The target was a DUF3152 domain-containing protein from Streptomycetaceae.

Target sequence: MERGPGTFTWAVPASGRAGRGGKLVRYGVKVEDGTGLDAATVAAEIDRVLRDDRGWTRRGVASFQHVTGPPYDMVLQIVSPATADEMCGAWGLDTGGELNCANAPDLVVNVRRWVELSDQYKGRPHDYRALIINHEAGHVLGYGHRGCPGPGKPAPALMQQIKGLDGCVANPWVNDDAGAFIDGPRIP

Starting minibinder sequence: MTEEELIRLFREDEEFREAWKEVQKLARGPMTPKEEKRYYELLEKMKERGNPEVVERLAMMLYV

The predicted pose of the binder on its target:
């Protein structure tokens, strides 16, 4: 599907708040009609990522509440390629029918990327979706971009991994198995 | 820099506008070392012509 109708189905919350303390991020989830994706299924995957101990809830950095109305700190929306181009284009971004974009509170996920992933994440659909979610949540929390900390190291979630990994290993998570923040050089 | 000043830059500053177009093109996928150097040079040019904070915000809208 290249162009959806511009109508959406909003997922309803099915779980309580993910995490405790920190900055509360209120988020909504919607899916453009005709994408072939089920809004509840998409929301369940987003919820699993946001409550994962490798994500932003570790050490009380943030908590996430799925809500059904404004105010939103983050709106995760999966859209047709044409709708992504229209929304991103309104913000001055050329997504070429292929790419995601974000302008808080809006995270605009091109359905192509949700389904087909990026080159760095081929065969790893859950991981690429986790990267999108954690990367954008990081921006909502005030984090800027990071670069690769060194060859063979995990790429930070705040790295723009579609640009290449600079020798890092593709990684969608905020914290390592020991609970340490996966960081790297600050990038403008 | 106000939103009005940013809109003016896009409308009236060809060098700013063209730099942003090239940044976006480079940000779509893997870059060679030469392309990576060019990417950061373009961001610096944009900061010199505009406002560093606004340019950082524009960069955060880019692709992941």
């Amino acid at each position: 599907m290249e162009r959806g109708p511009g109508t959406f189905t909003w997922a309803v919350p099915a779980s309580g708040r993910a995490g405790r303390g920190g900055k509360l991020v209120r988020y909504g989830v919607k899916v453009e009609d005709g994408t072939g994706l089920d809004a509840a299924t998409v929301a369940a995957e987003i919820d699993r990522v946001l409550r994962d101990d490798r994500g932003w809830t570790r050490r009380g950095v943030a908590s996430f509440q799925h809500v059904t109305g404004p105010p939103y700190d983050m709106v995760l929306q999966i859209v047709s390629p044409a709708t992504a181009d229209e929304m991103c284009g309104a913000w001055g971004l050329d997504t070429g029918g292929e790419l995601n974009c974000a302008n808080a509170p809006d995270l605009v996920v091109n359905v192509r990327r949700w389904v087909e992933l990026s080159d760095q994440y081929k065969g790893r659909p859950h991981d690429y979706r986790a990267l999108i979610i954690n990367h954008e949540a990081g921006h909502v929390l005030g984090y800027g971009h990071r670069g690769c900390p060194g060859p063979g190291k995990p790429a930070p979630a705040l790295m723009q991994q579609i640009k290449g990994l600079d020798g890092c290993v593709a990684n969608p998570w905020v914290n390592d198995d020991a609970g340490a923040f996966i960081d790297g050089p600050r990038i403008p | 820099m106000t939103e009005e000043e940013l809109i003016r830059l896009f409308r009236e500053d060809e060098e700013f506008r063209e730099a942003w177009k090239e940044v976006q093109k480079l940000a779509r996928g893997p870059m060679t070392p030469k392309e990576e150097k060019r990417y950061y040079e373009l961001l610096e040019k944009m900061k010199e012509r505009g406002n560093p904070e606004v340019v950082e915000r524009l960069a955060m809208m880019l692709y992941v």

All structures and outcomes described here were predicted by computer, and none was measured.

## Trial 1: L62F

With L62F, computed binding went down. In the parent, the best design so far, L62 lay in the binder's C-terminal loop and only grazed target L93 and Q160. Phenylalanine kept the position hydrophobic but added a rigid ring. The mutant could not be placed reliably on the target, so a poor fit of that ring was only a possible explanation.

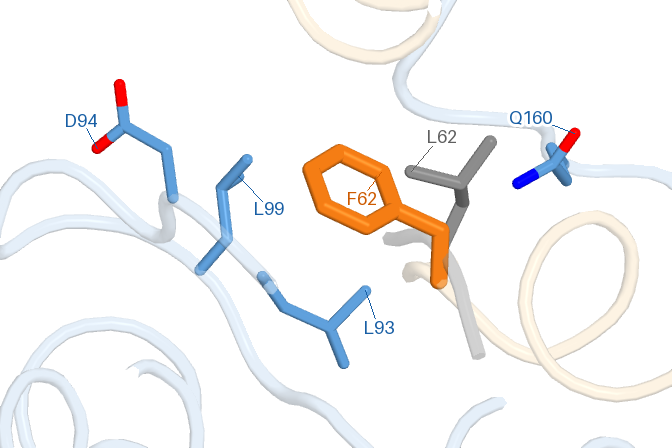
L62F near target L93, L99 and Q160, with the old side chain gray, the new one orange and target residues blue. In every panel, a dashed line is a polar contact in that particular model; only those that persist from model to model count as bonds in the text.

## Trial 2: K47Y/Y63W/V64S

K47Y/Y63W/V64S was inferior by the score. Binder K47, in helix 3, had only brushed target P188, but the other positions were well engaged. Y63 had hydrogen-bonded to the backbone of target D94 and rested on L99, while V64 had packed against target L131, I132 and H135. Serine offered little to that largely nonpolar pocket, but with an uncertain pose and simultaneous changes, no single mutation could be blamed.

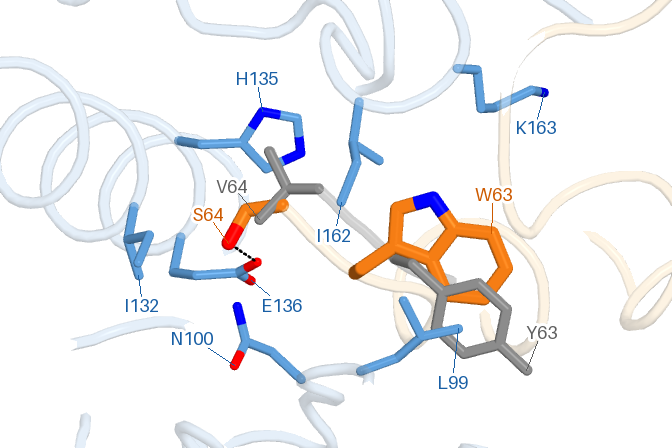
Y63W and V64S with target L99, N100, I132 and H135.

## Trial 3: Q24K/L62D

Q24K/L62D was predicted to destabilize the complex. Q24, in binder helix 2, had hydrogen-bonded to the backbone of target G92 and D94. Lysine, unlike glutamine, could only donate hydrogen bonds, and aspartate at binder position 62 put a charge where leucine had been near target L93. Either might have hurt, and no dependable structure emerged to distinguish them.

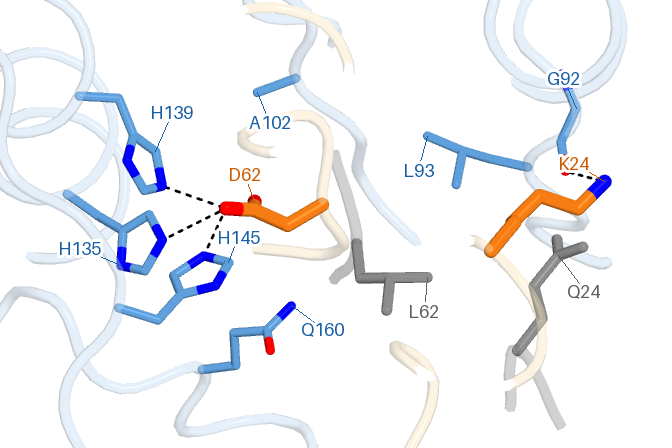
L62D and Q24K with target G92, L93 and Q160.

## Trial 4: V64Q

V64Q left computed binding essentially unchanged. The binder's terminal residue gave up its packing on target L131 and I132 and its backbone hydrogen bond with I162. In return, glutamine hydrogen-bonded to target H135 while still lying against it, and binder P30 settled on target G164. The new contacts apparently balanced the lost ones, and the parent was kept.

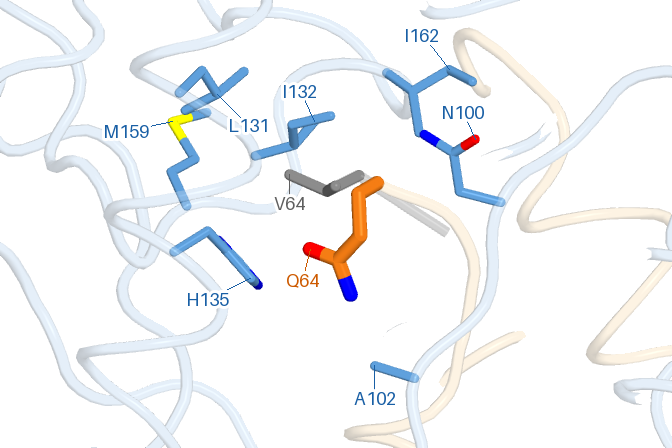
V64Q among target L131, I132, H135 and I162.

## Trial 5: L62Q

The L62Q mutant was inferior to the parent by the score. A polar amide replaced the binder leucine beside target L93 and Q160, and the binding mode became uncertain. Since an aromatic ring had also fared poorly, leucine seemed to matter more than its sparse contacts implied, perhaps by shaping the loop.

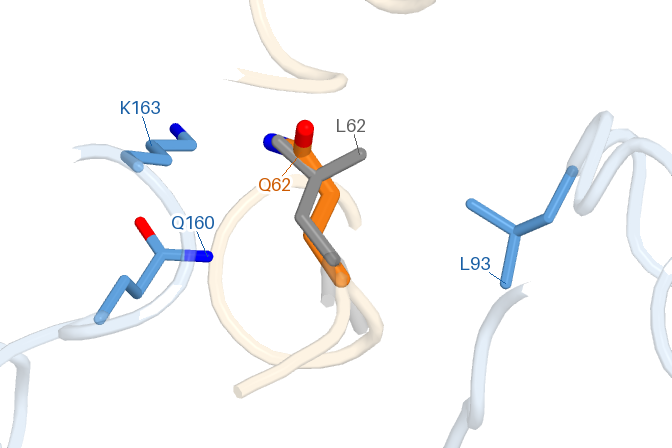
L62Q near target L93, Q160 and K163.

## Trial 6: E36Y

Computed binding fell with E36Y. In binder helix 3, E36 had sat close to target D166, an unfavorable pairing of negative charges. Tyrosine removed that repulsion, yet the mutant had no well-defined position on the target. The contacts did not explain the loss, but removing the charge this way was evidently not enough.

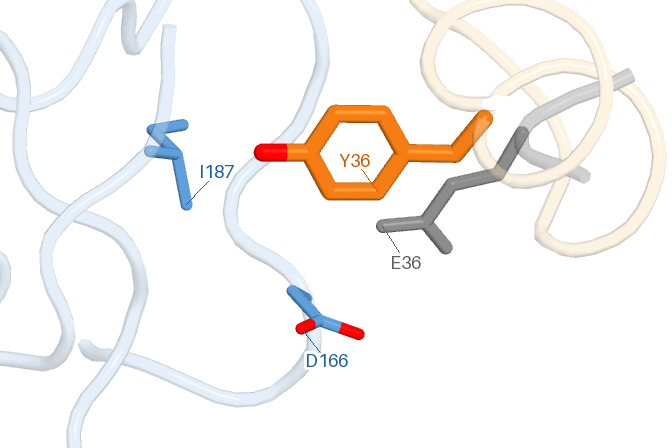
E36Y beside target D166 and I187.

## Trial 7: V64L

V64L was predicted to weaken the complex. Leucine preserved the hydrophobic character of the binder valine lying against target L131, I132 and H135, but no trustworthy pose resulted. Length alone was an unlikely cause, because glutamine had been tolerated. The pocket may have been sensitive to the shape of a side chain that could not compensate with hydrogen bonds.

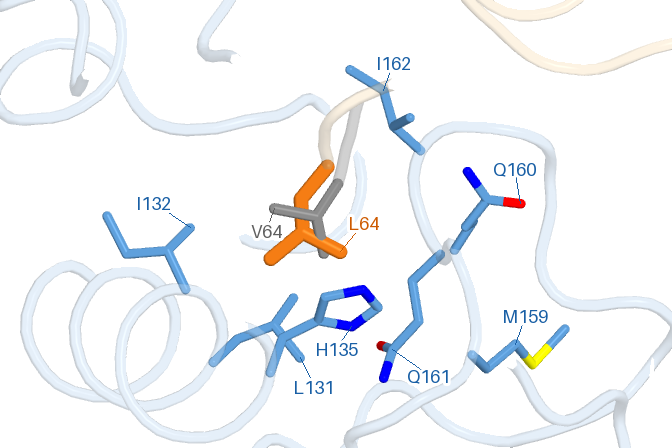
V64L among target L131, I132, H135 and I162.

## Trial 8: Y63N

Y63N lowered computed binding. Asparagine was probably too short and polar to reproduce both the binder tyrosine's packing on target L99 and its hydrogen bond to the D94 backbone. What it did instead was unclear, as the modelled complex was unreliable.

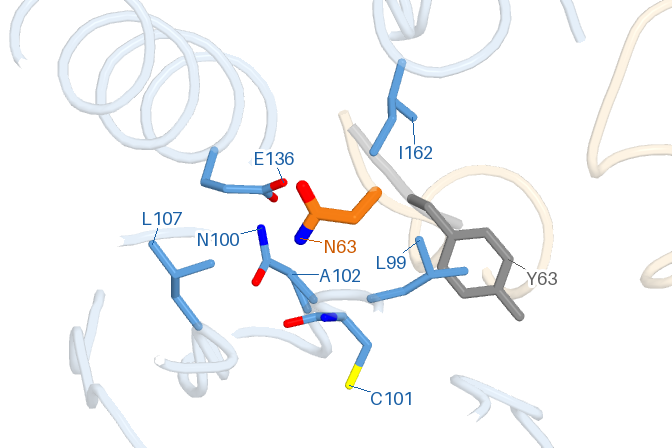
Y63N near target L99, N100 and A102.

## Trial 9: M31L

M31L was superior by the score. In the loop after binder helix 2, leucine did what methionine had done, packing on target K163 and sharing a backbone hydrogen bond with it. Nearby, binder Y39 switched its hydrogen bond from target K163 to Q160. The less flexible leucine may have steadied the loop, although the contacts gave no clear reason for the gain. This mutant became the parent.

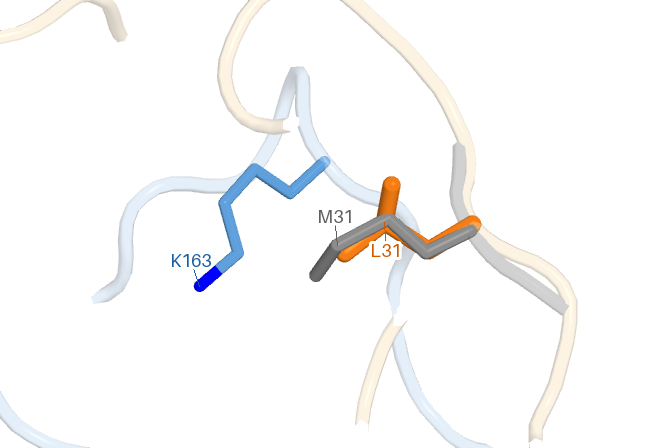
M31L against target K163.

## Trial 10: E36K/Y39E/V64Q

Computed binding went up with E36K/Y39E/V64Q. In binder helix 3, K36 turned the repulsion with target D166 into a salt bridge. E39 formed another with target K163, replacing the tyrosine's packing there and its hydrogen bond to Q160. Binder Q64 packed on target I132 and H135 and hydrogen-bonded to H135 and the backbone of M159 and Q161, while its own backbone bonded to target N100 and Y128. Binder A27 and Y40 lost their packing on target K163 and I187, respectively.

Because V64Q alone had been neutral in an earlier parent, the complementary charges were a plausible source of the gain, but their effects were not isolated. All three mutations were carried forward.

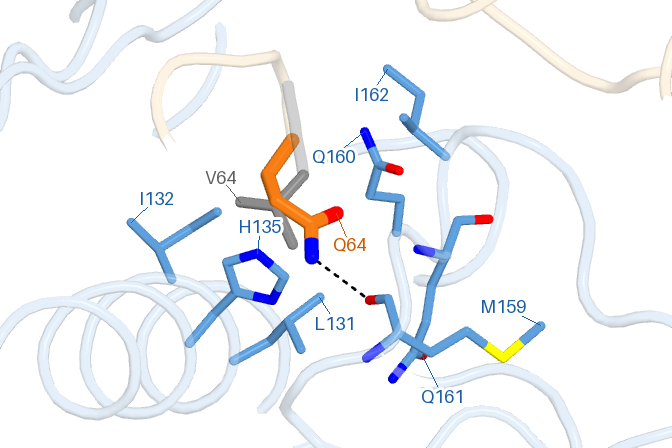
V64Q with target I132, H135, M159 and Q161.

## Trial 11: R28G

R28G was predicted to destabilize the complex severely. From the loop after binder helix 2, arginine had hydrogen-bonded to the backbone of target D94 and packed on L99. Glycine could supply neither side-chain interaction and probably loosened the loop as well. No credible pose remained, consistent with R28 serving as an anchor.

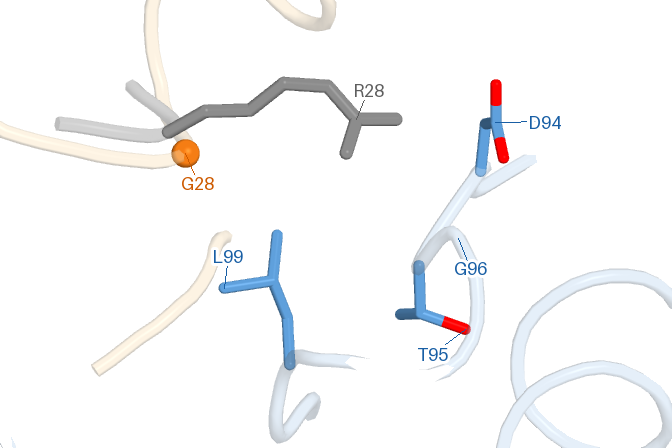
R28G beside target D94, T95, G96 and L99.

## Trial 12: P30A/L31I/L43Q

P30A/L31I/L43Q was inferior by the score. Binder A30 gained a backbone hydrogen bond with target I162, and I31 kept the leucine's contacts with target K163. In binder helix 3, however, Q43 only skimmed target P188, on which leucine had packed. The lost hydrophobic contact or the removal of proline's rigidity might have outweighed the new bond, though the mutations were not tested separately.

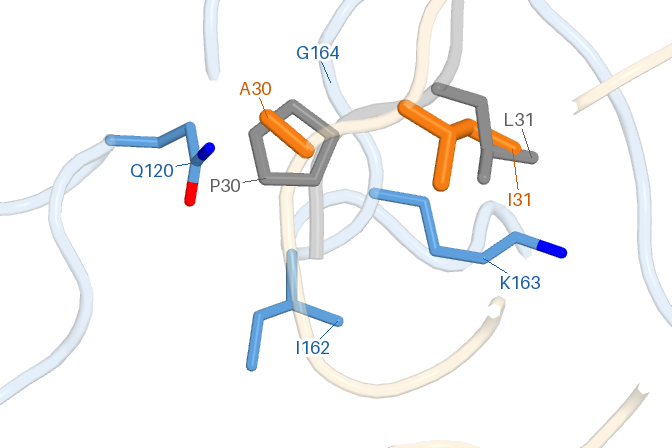
P30A and L31I along target I162, K163 and G164.

## Trial 13: E39R/M60A

With E39R/M60A, computed binding dropped sharply. Arginine put a positive charge where binder E39 had paired with the positive K163 of the target. In binder helix 4, alanine removed most of the side chain that had packed on target H139. Both changes were chemically unfavorable on their face, but the pose was too uncertain to apportion the loss.

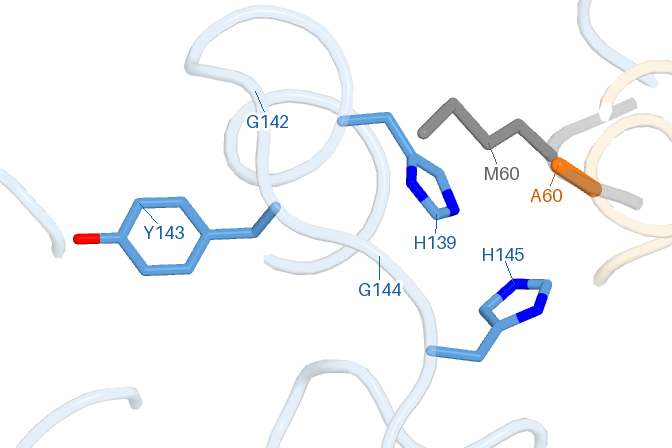
M60A near target H139, Y143 and H145.

## Trial 14: A59M/Y63G

A59M/Y63G was predicted to stabilize the complex greatly. In binder helix 4, methionine packed on target P188, which alanine had hardly reached, while binder K47 lost its packing there. G63 surrendered the tyrosine's contacts with target D94, T95 and L99 but made a backbone hydrogen bond with target N100. Binder L62 now packed on target L99, and W20 bonded to the target G92 backbone in place of Q24. Binder Q24 gained packing on target D94, and Q64 lost its packing on H135.

Glycine's flexibility may have let the tail settle against the target backbone while methionine added nonpolar contact. Neither mutation could be credited alone, and both entered the new parent.

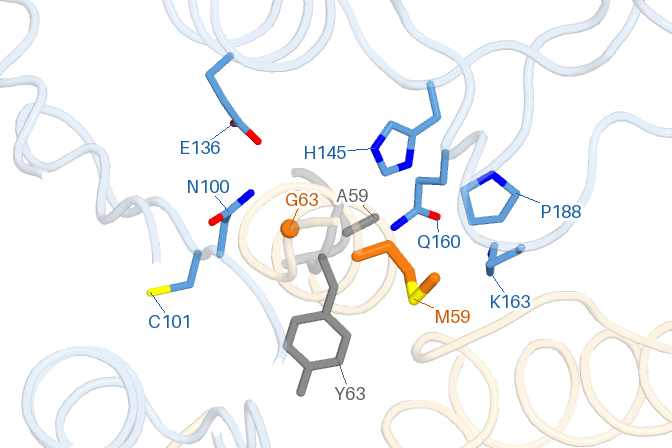
Y63G and A59M with target N100, H145 and P188.

## Trial 15: F10W/R57K/L62Y

F10W/R57K/L62Y was far inferior by the score. Binder W10 in helix 1 and K57 in helix 4 made no lasting contact with the target. Binder Y62 packed on target L93, D94 and L99 and bonded to the D94 backbone, but the leucine's backbone hydrogen bond to target Q160 disappeared. Although binder Q64 regained packing on target H135, it lost its bond to Y128, and binder M59 and M61 came away from target P188 and W91, respectively. The ring may have gained its contacts by displacing its neighbors, though the other mutations could have contributed.

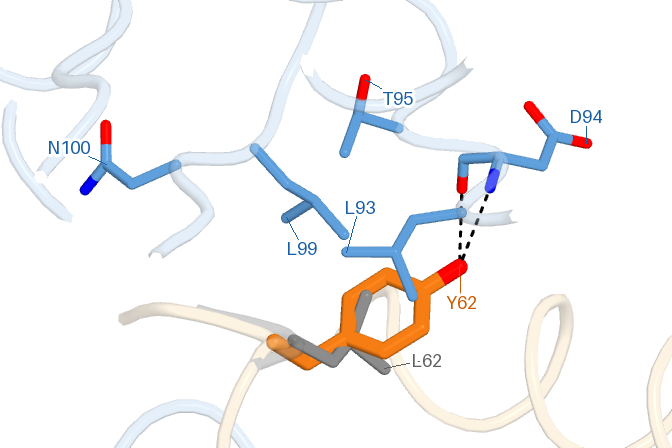
L62Y with target L93, D94 and L99.

## Trial 16: P30E

P30E made no appreciable difference to computed binding. The binder's loop proline had made only glancing contacts, whereas glutamate packed on target K163 and G164 and formed a backbone hydrogen bond with I162. Binder R57 also bonded to target N103. As with alanine at position 30, greater loop flexibility may have offset the added contact. The parent was retained.

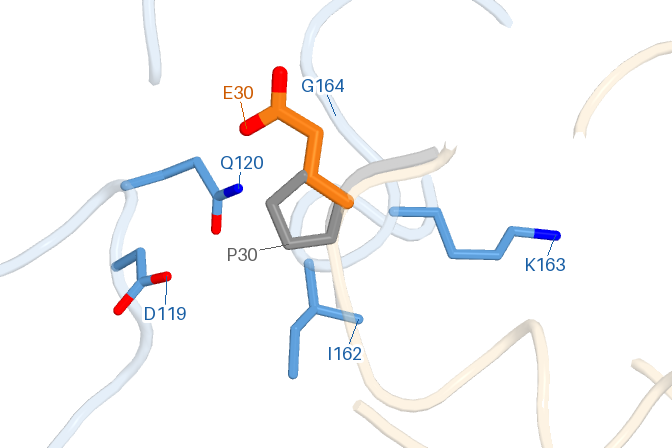
P30E near target I162, K163 and G164.

## Trial 17: F10Y/K36R/G63W

F10Y/K36R/G63W was comparable to the parent by the score. Binder Y10 stayed off the target. R36 kept the salt bridge with target D166 and bonded to the K163 backbone, but also approached that lysine's positive charge. Binder W63 traded glycine's backbone bond for packing on target T95, L99, N100 and I162. Binder L62 lost its contacts with target L99 and Q160, while Q64 gained contacts with target H135 and E136. The exchanges seemed to cancel, showing that position 63 could hold a large residue in this setting. The parent stayed.

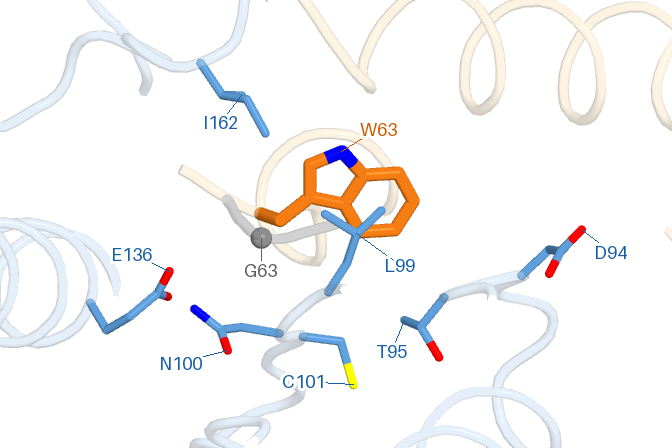
G63W with target T95, L99, N100 and I162.

## Trial 18: I7K

Computed binding was about the same with I7K. Neither isoleucine nor lysine at this site in binder helix 1 had sustained contact with the target, which probably explained the indifference. The mutation was not adopted.

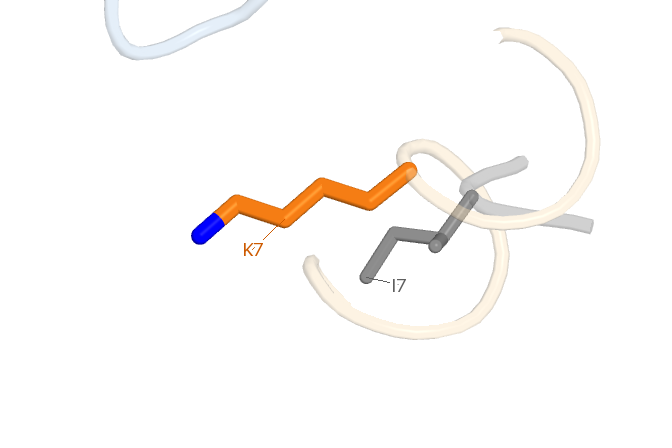
I7K, with no target residue close enough to be drawn.

## What the predictions favored

The best design, from trial 14, carried M31L/E36K/Y39E/A59M/Y63G/V64Q. It was far superior to the start by the score, and its interface was predicted with confidence.

Final sequence: MTEEELIRLFREDEEFREAWKEVQKLARGPLTPKEKKREYELLEKMKERGNPEVVERLMMMLGQ

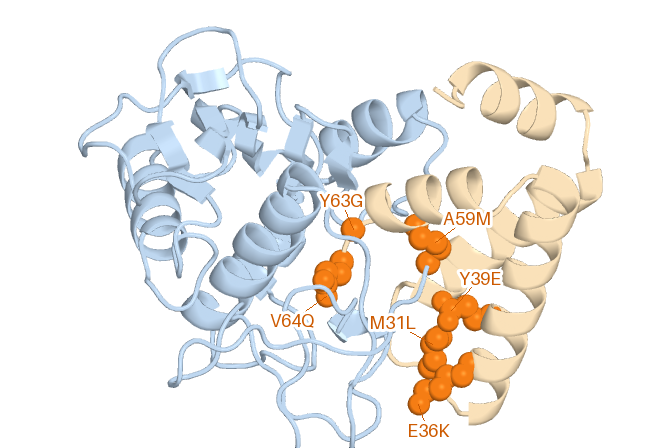
The final complex, with the target pale blue, the binder pale orange and side chains that differ from the start as orange spheres.

The predictions favored a binder that held the target's G92 to L99 loop with W20, Q24 and especially R28, whose long, positive side chain paired with D94 and lay on L99. At target K163 and D166, they favored leucine at binder position 31, a positive residue at 36 and a negative one at 39. Nonpolar side chains suited binder positions 59 to 61, with methionines covering target P188, H139 and the patch around W91 and L93. In the tail, the preferred combination was L62, a glycine at 63 bonded to the target N100 backbone, and a glutamine at 64 that could both pack and hydrogen-bond near target I132 and H135.

The changes to avoid were glycine at binder position 28, tyrosine at 36, asparagine at 63, leucine at 64 and the combination of a positive charge at 39 with alanine at 60. Aromatic or polar replacements of binder L62 were also disfavored, since every design containing one had lower computed binding.